Designing an antibody Fv against the Pam3 plug gp18 domain

The target is a cyanophage baseplate Pam3 plug gp18 domain-containing protein from Secundilactobacillus, possibly a single domain of it.

Target sequence (residues unprefixed): MAQYDTIPCDPNQLPYEYTIIFDGKAYTLGFQYNEFSDQITVSISDDDGLIAREPLVLKQPIFQAVHYKDRLPLIELMPIDESGNEIEVNIDNLNLTVEIADTSTDLTDVGDDDG

Starting Fv (heavy chain H:, light chain L:, each numbered sequentially): VH: EVQLQESGPSLVKPSQTLSLTCSVTGDSNTGGRQSWIRKFPGNKLEYMGYISLSGATIYHPSLKSRISITRDTSKNQHYLQLSSVTTEDTATYYCANKDLYYWGEGTLVTVSA VL: DIVLTQSPATLSVTPGDSVSLSCRASQSVRNRLHWYQQKSHESPRLLIKYTSESVSGIPSRFSGSGSGTDFTLSINSVETEDFGMYFCQQSIGAIYTFGGGTKLEIK

Modelled complex:
């Protein structure tokens, strides 16, 4: 069973942002709510400004586009549903049944847990 | 039987840097992720920040310019540095794992001239 | 910042009484609310995690309930070893916060 660090996001304070330091470099992670699409997006910025902004989609890794790789830290975020019953990420299920995993960390094992 | 133990000076002068070490014994899996918490006189607890398994750090915004949390995984140790201290930094300092299940014994640090 | 307000500040009881300690969050913390005990000259001890989940080694007389913004720690039949400080703590945001504490003392 894989166990990952999670990326904090308080869905009741959107837009929500904080500084996180990866490998000695400071980034801003931001989370925004688009009321028209009922979607939460995540953004990552450095001192030069916004690097990327992508929607949180259940089971879909973000920050994978190859054109970002020179500025991005080694991070892979993926919303994961512990219940197995959710169909989307939204403000009602985030930090309840859905968590944002940092899948670049594996706290319990060096390989994937096929389950 | 995971054990965490803080060590470092108990008295620091204003404007100096407070430096503490957290040593972890027992279960090395908790040594990769560490939090620092302090307790002020009057029983107010403040979460200072943490370091993740990947080495990422998140700091309390009020401490961001003064705090550094680092680690040496070969020694199973984590370090807190807090620069430019004032008497308002007098507190008992604790290290803990990320989920705050395991806590060190705490060390009182007094900042006075 | 998420403020956790604990009440009462002090609760005086006789051993054998059952008590409830309150923690109110300034905004929803979902189920990410945890309870700690701290006795004099000791480190905090985790009692209840995620609102109501038991913690290994903690007596069953401790239980938690609530959700969202309103949380309760219940101690069924207080024992003399239970006197001390109790704190709630939230972990929903990037920076955890603690309540101001409830002192449980002998009447």
């Amino acid at each position: 069973m894989a166990q990952y660090d999670t990326i904090p996001c308080d869905p009741n304070q959107l837009p929500y942002e904080y500084t996180i330091i990866f490998d000695g470099k400071a980034y801003t992670l931001g989370f925004q709510y688009n009321e028209f699409s009922d979607q939460i997006t995540v953004s990552i910025s450095d001192d030069d400004g916004l690097i990327a902004r992508e929607p949180l989609v259940l089971k879909q890794p973000i920050f994978q586009a190859v054109h970002y790789k020179d500025r991005l830290p080694l991070i892979e975020l993926m919303p994961i549903d512990e219940s197995g019953n959710e169909i989307e990420v939204n403000i009602d299920n985030l930090n309840l049944t859905v968590e944002i995993a940092d899948t670049s960390t594996d706290l319990t094992d060096v390989g994937d847990d096929d389950g | 039987e995971v054990q965490l133990q803080e060590s470092g000076p108990s008295l620091v002068k204003p404007s100096q840097t407070l430096s503490l070490t957290c040593s972890v014994t027992g279960d090395s899996n908790t040594g990769g992720r560490q939090s620092w918490i302090r307790k002020f006189p009057g029983n107010k607890l403040e979460y200072m920040g943490y370091i993740s398994l990947s080495g990422a750090t998140i700091y309390h915004p009020s401490l961001k310019s003064r705090i550094s949390i680092t680690r040496d995984t070969s020694k199973n140790q984590h370090y807190l540095q807090l620069s430019s201290v004032t008497t308002e930094d007098t507190a008992t300092y604790y290290c803990a794992n990320k989920d705050l299940y395991y806590w060190g014994e705490g060390t009182l640090v007094t900042v006075s001239a | 910042d998420i403020v956790l307000t604990q009440s009462p500040a002090t609760l005086s009881v006789t051993p054998g009484d059952s008590v409830s300690l309150s923690c109110r969050a300034s905004q929803s913390v979902r189920n990410r609310l945890h309870w700690y005990q701290q006795k004099s000259h000791e480190s905090p001890r985790l009692l209840i995690k995620y609102t109501s989940e038991s913690v290994s080694g903690i007596p069953s007389r401790f239980s938690g309930s609530g959700s969202g913004t309103d949380f309760t720690l219940s101690i069924n039949s207080v024992e003399t070893e239970d006197f001390g400080m109790y704190f709630c703590q939230q972990s929903i945001g990037a920076i955890y916060t603690f309540g101001g504490g409830t002192k449980l003392e002998i009447k």

However plausible they seem, the structures and binding effects described here are computed, not measured.

1. What happens on mutating H:Gly31 to Arg in CDR-H1 and H:Ser52 to Met in CDR-H2? Prediction: the variant is expected to be a stronger binder, and both mutations are kept. H:Gly31 has no steady contact, and arginine only brushes target Asp112. H:Ser52 grazes Asp5, whereas the longer methionine packs against Asp5, Ile7 and Asp102. H:Lys98 gains a hydrogen bond to the Thr6 backbone, while H:Ala56 leaves Phe22. The added packing may help, but neither mutation is tested alone.

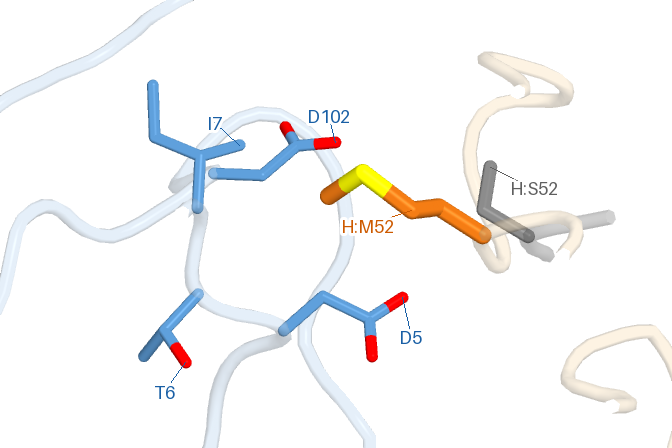
H:Ser52 to Met, old side chain gray and new one orange, with target Asp5, Thr6, Ile7 and Asp102 in blue. In every panel, a dashed line is a polar contact in that particular model; only those that persist from model to model count as bonds in the text.

2. How does L:Gly93 to Phe fare in CDR-L3? Prediction: it is expected to bind more weakly and is dropped. Glycine lightly touches target Pro8, Asp10 and Tyr16. The ring packs against Gln13 and Tyr16, but two backbone hydrogen bonds disappear, from L:Ser28 to Asn12 and from L:Ala94 to Tyr16. A side chain here may disturb how the loops sit.

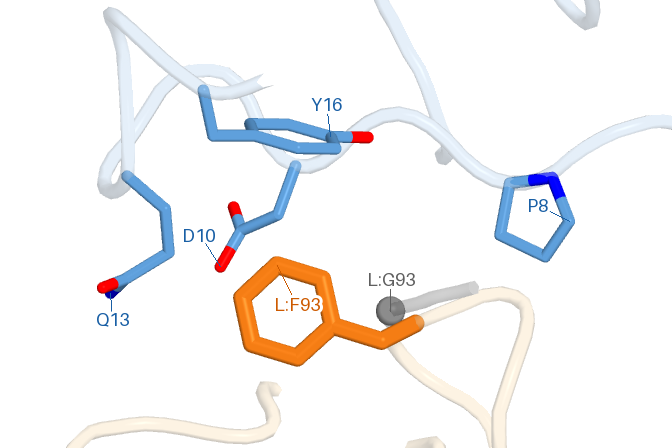
L:Gly93 to Phe beside target Pro8, Asp10, Gln13 and Tyr16.

3. What does H:Ala56 to Gly do in CDR-H2? Prediction: binding is expected to be about the same, so alanine stays. Its methyl group rests on target Ile20, while glycine only skims Ile20, Ile21 and Phe22. H:Ile58 gains packing on Pro8 and H:Met52 loses it on Asp102, shifts that may offset each other.

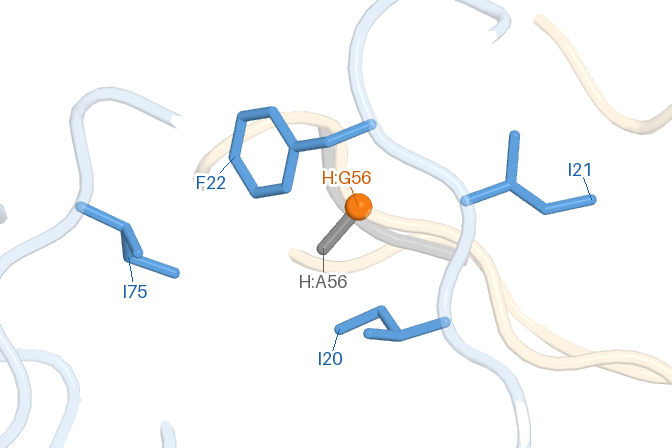
H:Ala56 to Gly near target Ile20, Ile21, Phe22 and Ile75.

4. Suppose we mutate H:Arg31 to Ile in CDR-H1? Prediction: an equally good binder is expected, and arginine remains. The faint contact with target Asp112 vanishes, and framework H:Lys64 gains a hydrogen bond to Thr19. The positive charge seems to contribute little.

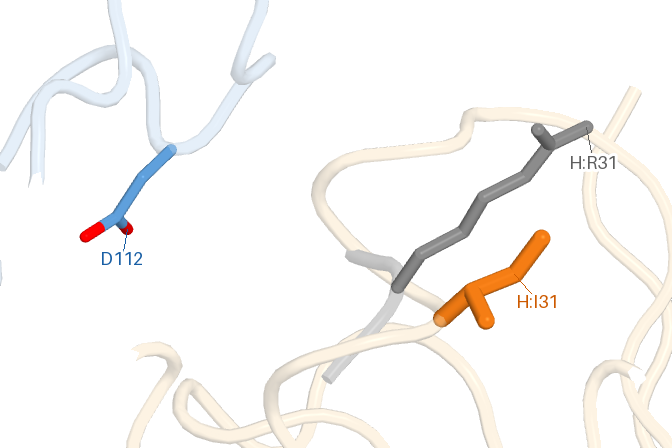
H:Arg31 to Ile with target Asp112.

5. What about H:Met52 to Tyr and H:Leu53 to Ile in CDR-H2, together with L:Gly93 to Asp in CDR-L3? Prediction: a weaker binder is expected, and none is retained. Tyrosine keeps target Asp5 and Ile7 but loses Asp102. Isoleucine preserves leucine's backbone hydrogen bond to Asp5 and its packing on Thr105 and Leu107, and H:Ala56 regains Phe22. L:Asp93 hydrogen-bonds to Gln13 but sits near the like-charged Asp10. Repulsion or the loss of glycine could be responsible, though the three effects cannot be separated.

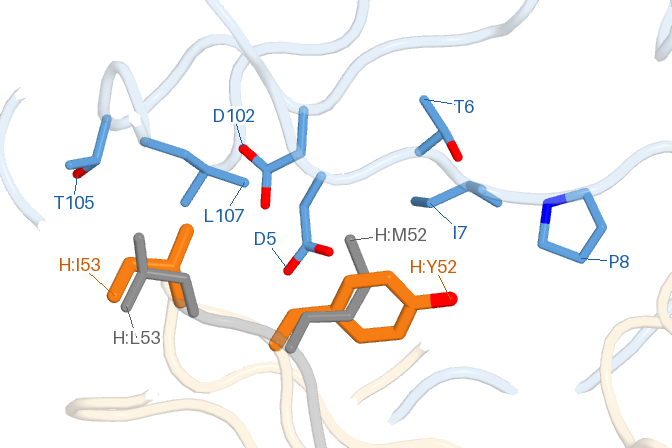
H:Leu53 to Ile and H:Met52 to Tyr among target Asp5, Thr6, Ile7, Pro8, Asp102, Thr105 and Leu107.

6. Does H:Asn29 to Ser in CDR-H1 make a difference? Prediction: no real change in binding is expected, so asparagine stays. Neither small polar residue holds a steady target contact here. H:Lys64 again picks up a hydrogen bond to Thr19, without apparent benefit.

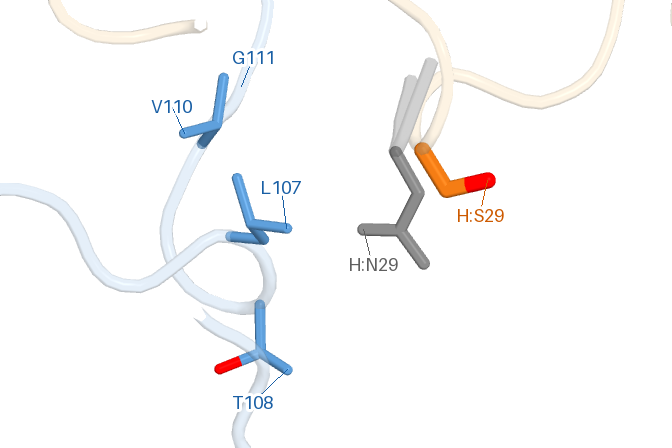
H:Asn29 to Ser near target Leu107, Thr108, Val110 and Gly111.

7. What follows from H:Leu53 to Arg in CDR-H2, with L:Ser28 to Asn and L:Arg32 to Phe in CDR-L1? Prediction: this variant is expected to be a weaker binder and is set aside. H:Arg53 keeps the backbone bond to target Asp5, but trades packing on Thr105 and Leu107 for packing on Asp5 and Asp112 and a salt bridge to the latter. L:Asn28 lacks serine's backbone hydrogen bond to Asn12. L:Phe32 packs against Asn95 and Leu96 but cannot hydrogen-bond to their backbone as arginine does. H:Lys98 also releases Thr6. One exposed salt bridge probably cannot repay all these losses.

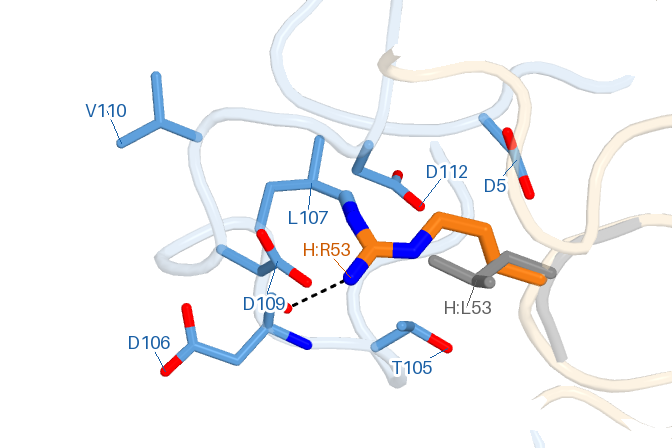
H:Leu53 to Arg with target Asp5, Thr105, Asp106, Leu107, Asp109, Val110 and Asp112.

8. What if we shorten a CDR-L1 side chain, L:Gln27 to Asn? Prediction: a stronger binder is expected, and this becomes the best design so far. Glutamine packs against target Gln13, while asparagine only brushes Asp10, Asn12 and Gln13. These contacts do not explain the gain.

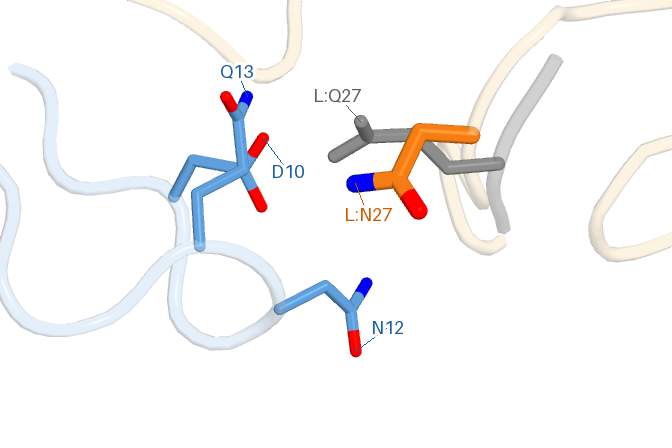
L:Gln27 to Asn beside target Asp10, Asn12 and Gln13.

9. How do H:Thr57 to Val in CDR-H2 and L:Asn27 to His in CDR-L1 perform together? Prediction: the pair is expected to leave binding about level and is not adopted. Valine keeps the main-chain hydrogen bond to target Ile21, which needs no threonine hydroxyl, and adds packing there. Histidine grazes only Gln13, and H:Lys98 loses a salt bridge to Asp5. Gains and losses may cancel.

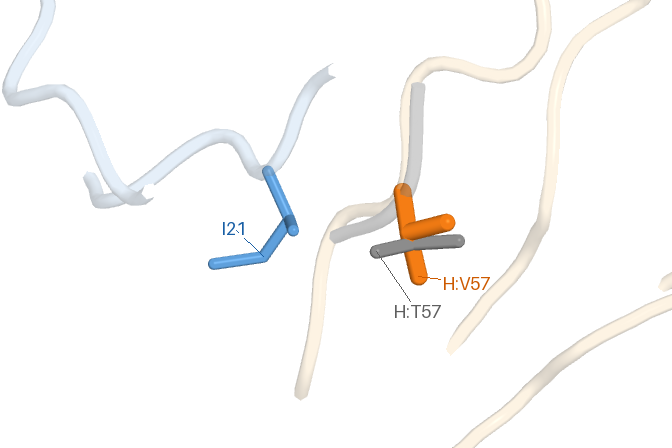
H:Thr57 to Val next to target Ile21.

10. What comes of L:Ser28 to Tyr in CDR-L1? Prediction: it is expected to be neither a stronger nor a weaker binder, so serine stays. Ring packing on target Asn12 replaces a backbone hydrogen bond to the same residue, apparently an even exchange.

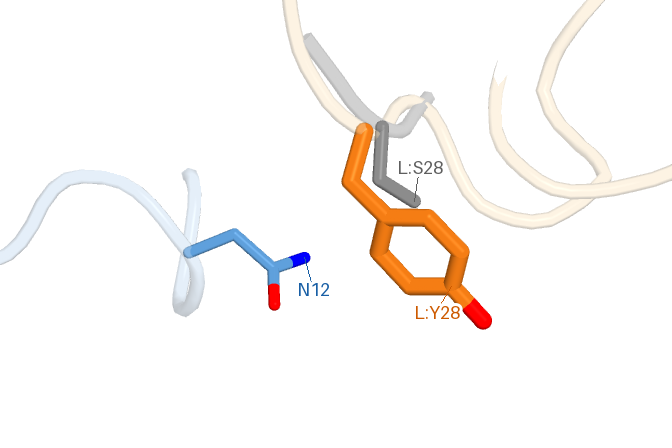
L:Ser28 to Tyr next to target Asn12.

11. What happens with H:Leu53 to Asn and H:Ile58 to Asn, both in CDR-H2? Prediction: the variant is expected to be a far weaker binder and is discarded. H:Asn53 retains the backbone bond to target Asp5 but gives up packing on Thr105, Leu107 and Val110. H:Ile58 lies against Pro8, Tyr18 and Ile20, whereas asparagine scarcely reaches Tyr18 and Thr19. H:Arg33 also loses its Asp5 salt bridge and its packing on Asp5 and Leu107. New hydrogen bonds form to Asp5, Thr6 and Ile21, but polar amides appear to be poor covers for these two largely hydrophobic patches.

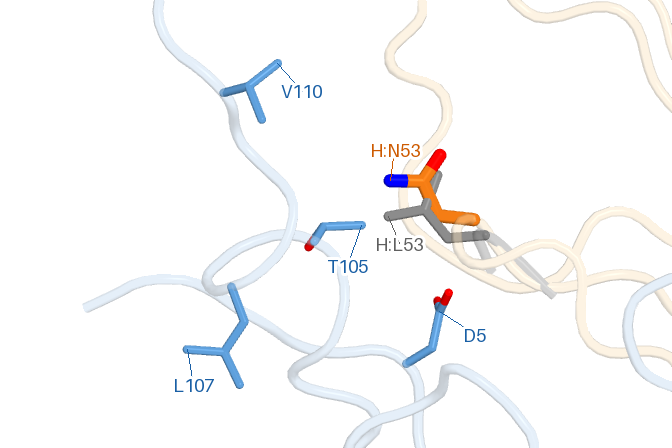
H:Leu53 to Asn with target Asp5, Thr105, Leu107 and Val110.

12. What is the effect of L:Ala94 to Pro in CDR-L3? Prediction: comparable binding is expected, and alanine is kept. Proline, which has no backbone NH, loses the hydrogen bond to target Tyr16 but packs against it, as well as against Pro8 and Tyr18. That packing and a new backbone bond from L:Gly93 to Gln13 may compensate.

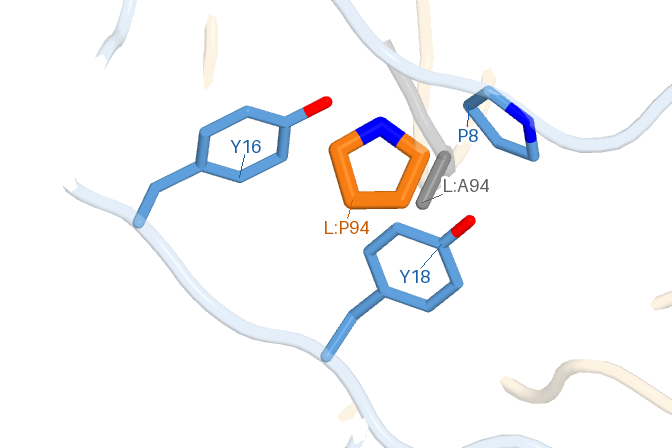
L:Ala94 to Pro against target Pro8, Tyr16 and Tyr18.

13. And H:Arg33 to Ser in CDR-H1, with H:Ile58 to Ser in CDR-H2? Prediction: the result is expected to be a weaker binder, so neither is carried forward. H:Ser33 hydrogen-bonds to target Asp5, but arginine's salt bridge and its packing on Asp5 and Leu107 are gone, as is the salt bridge from H:Lys98. H:Ser58 bonds to the Thr19 backbone instead of covering Pro8, Tyr18 and Ile20. As in variant 11, hydrogen bonds seem unable to replace packing and charge pairing.

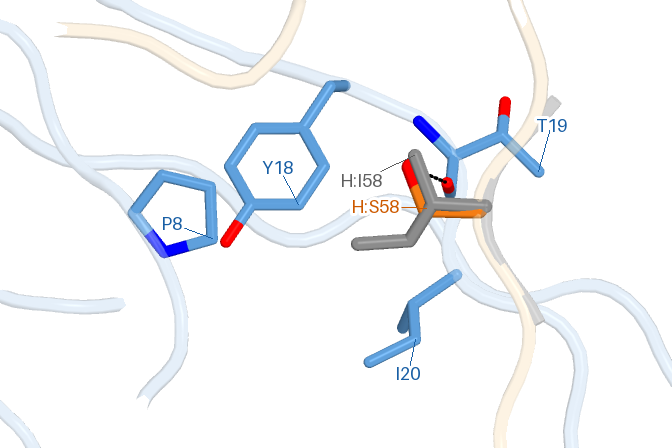
H:Ile58 to Ser with target Pro8, Tyr18, Thr19 and Ile20.

14. What if we combine H:Gln34 to Thr in CDR-H1, H:Ser54 to Met in CDR-H2 and L:Ser28 to Tyr in CDR-L1? Prediction: this is expected to be a stronger binder, and all three are kept. H:34 has no steady contact before or after. Methionine swaps serine's hydrogen bond to target Asp102 for packing on Phe22 and Asp102, and tyrosine again lies against Asn12. H:Asn29 now packs on Leu107 and bonds to its backbone. H:Leu53 leaves Val110 and packs on Asp5, which H:Arg33 and H:Met52 no longer do. Since tyrosine alone changes little, the heavy-chain mutations probably contribute, in unknown shares.

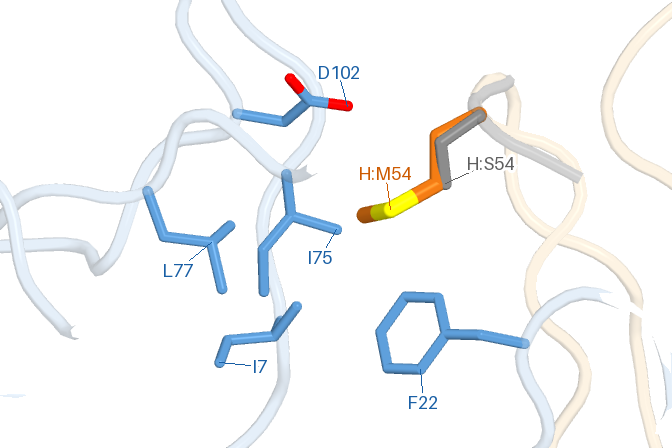
H:Ser54 to Met near target Ile7, Phe22, Ile75, Leu77 and Asp102.

15. Does H:Arg31 to Gln in CDR-H1 matter? Prediction: binding is expected to be essentially unchanged, and arginine stays. Only glancing contacts with target Asp112 and Gly115 are lost. As with isoleucine, the position appears tolerant.

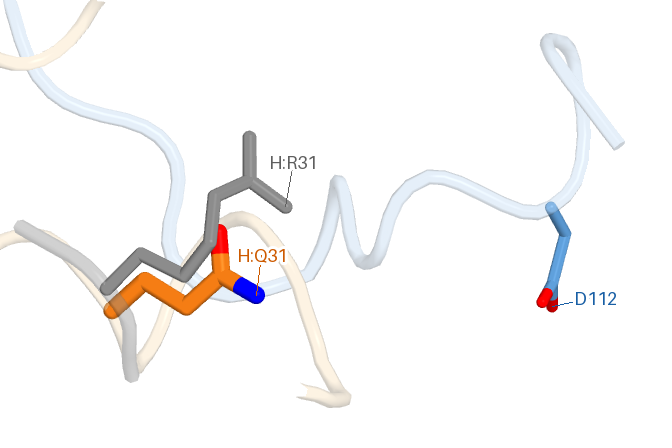
H:Arg31 to Gln with target Asp112.

16. What does H:Met54 to Lys bring to CDR-H2? Prediction: a binder of similar strength is expected, so methionine remains. Lysine packs against target Ser104 and Thr105 instead of Phe22 and Asp102, and H:Met52 returns to Asp5. Either long, flexible side chain seems to find a surface, so the Phe22 contact from this position looks dispensable.

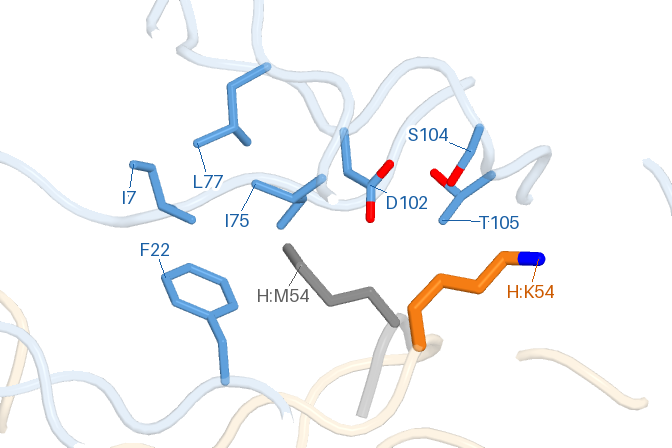
H:Met54 to Lys among target Ile7, Phe22, Ile75, Leu77, Asp102, Ser104 and Thr105.

The best design overall is variant 14, which is expected to be a far stronger binder than the start and has a confidently modelled interface. It carries H:Gly31 to Arg, H:Gln34 to Thr, H:Ser52 to Met, H:Ser54 to Met, L:Gln27 to Asn and L:Ser28 to Tyr.

Final sequence: VH: EVQLQESGPSLVKPSQTLSLTCSVTGDSNTRGRTSWIRKFPGNKLEYMGYIMLMGATIYHPSLKSRISITRDTSKNQHYLQLSSVTTEDTATYYCANKDLYYWGEGTLVTVSA VL: DIVLTQSPATLSVTPGDSVSLSCRASNYVRNRLHWYQQKSHESPRLLIKYTSESVSGIPSRFSGSGSGTDFTLSINSVETEDFGMYFCQQSIGAIYTFGGGTKLEIK

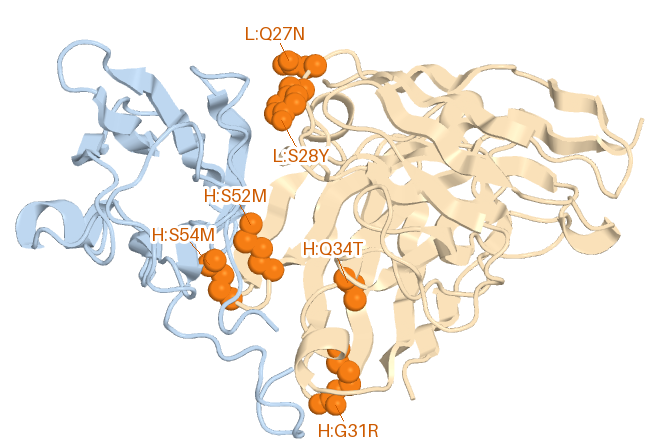
The whole final complex, target pale blue and binder pale orange, with side chains that differ from the start as orange spheres.

What does this target want from a binder? The predictions favor a largely hydrophobic CDR-H2, with H:Ile58 over target Pro8, Tyr18 and Ile20, H:Leu53 by Thr105, H:Met52 on Ile7, a long side chain at H:54, and the H:57 backbone paired with Ile21. Around it, they favor arginines that meet acids or backbone: H:Arg33 at Asp5, L:Arg32 at Glu99 and Asn95, and L:Arg30 along the Ile91 to Asn95 loop. They also prefer glycine at L:93 and asparagine over glutamine at L:27, while H:31 tolerates varied side chains. They argue against a bulky or acidic residue at L:93, polar replacements at H:53 and H:58, and removing H:Arg33 or L:Arg32, although only the case against phenylalanine at L:93 rests on a single mutation.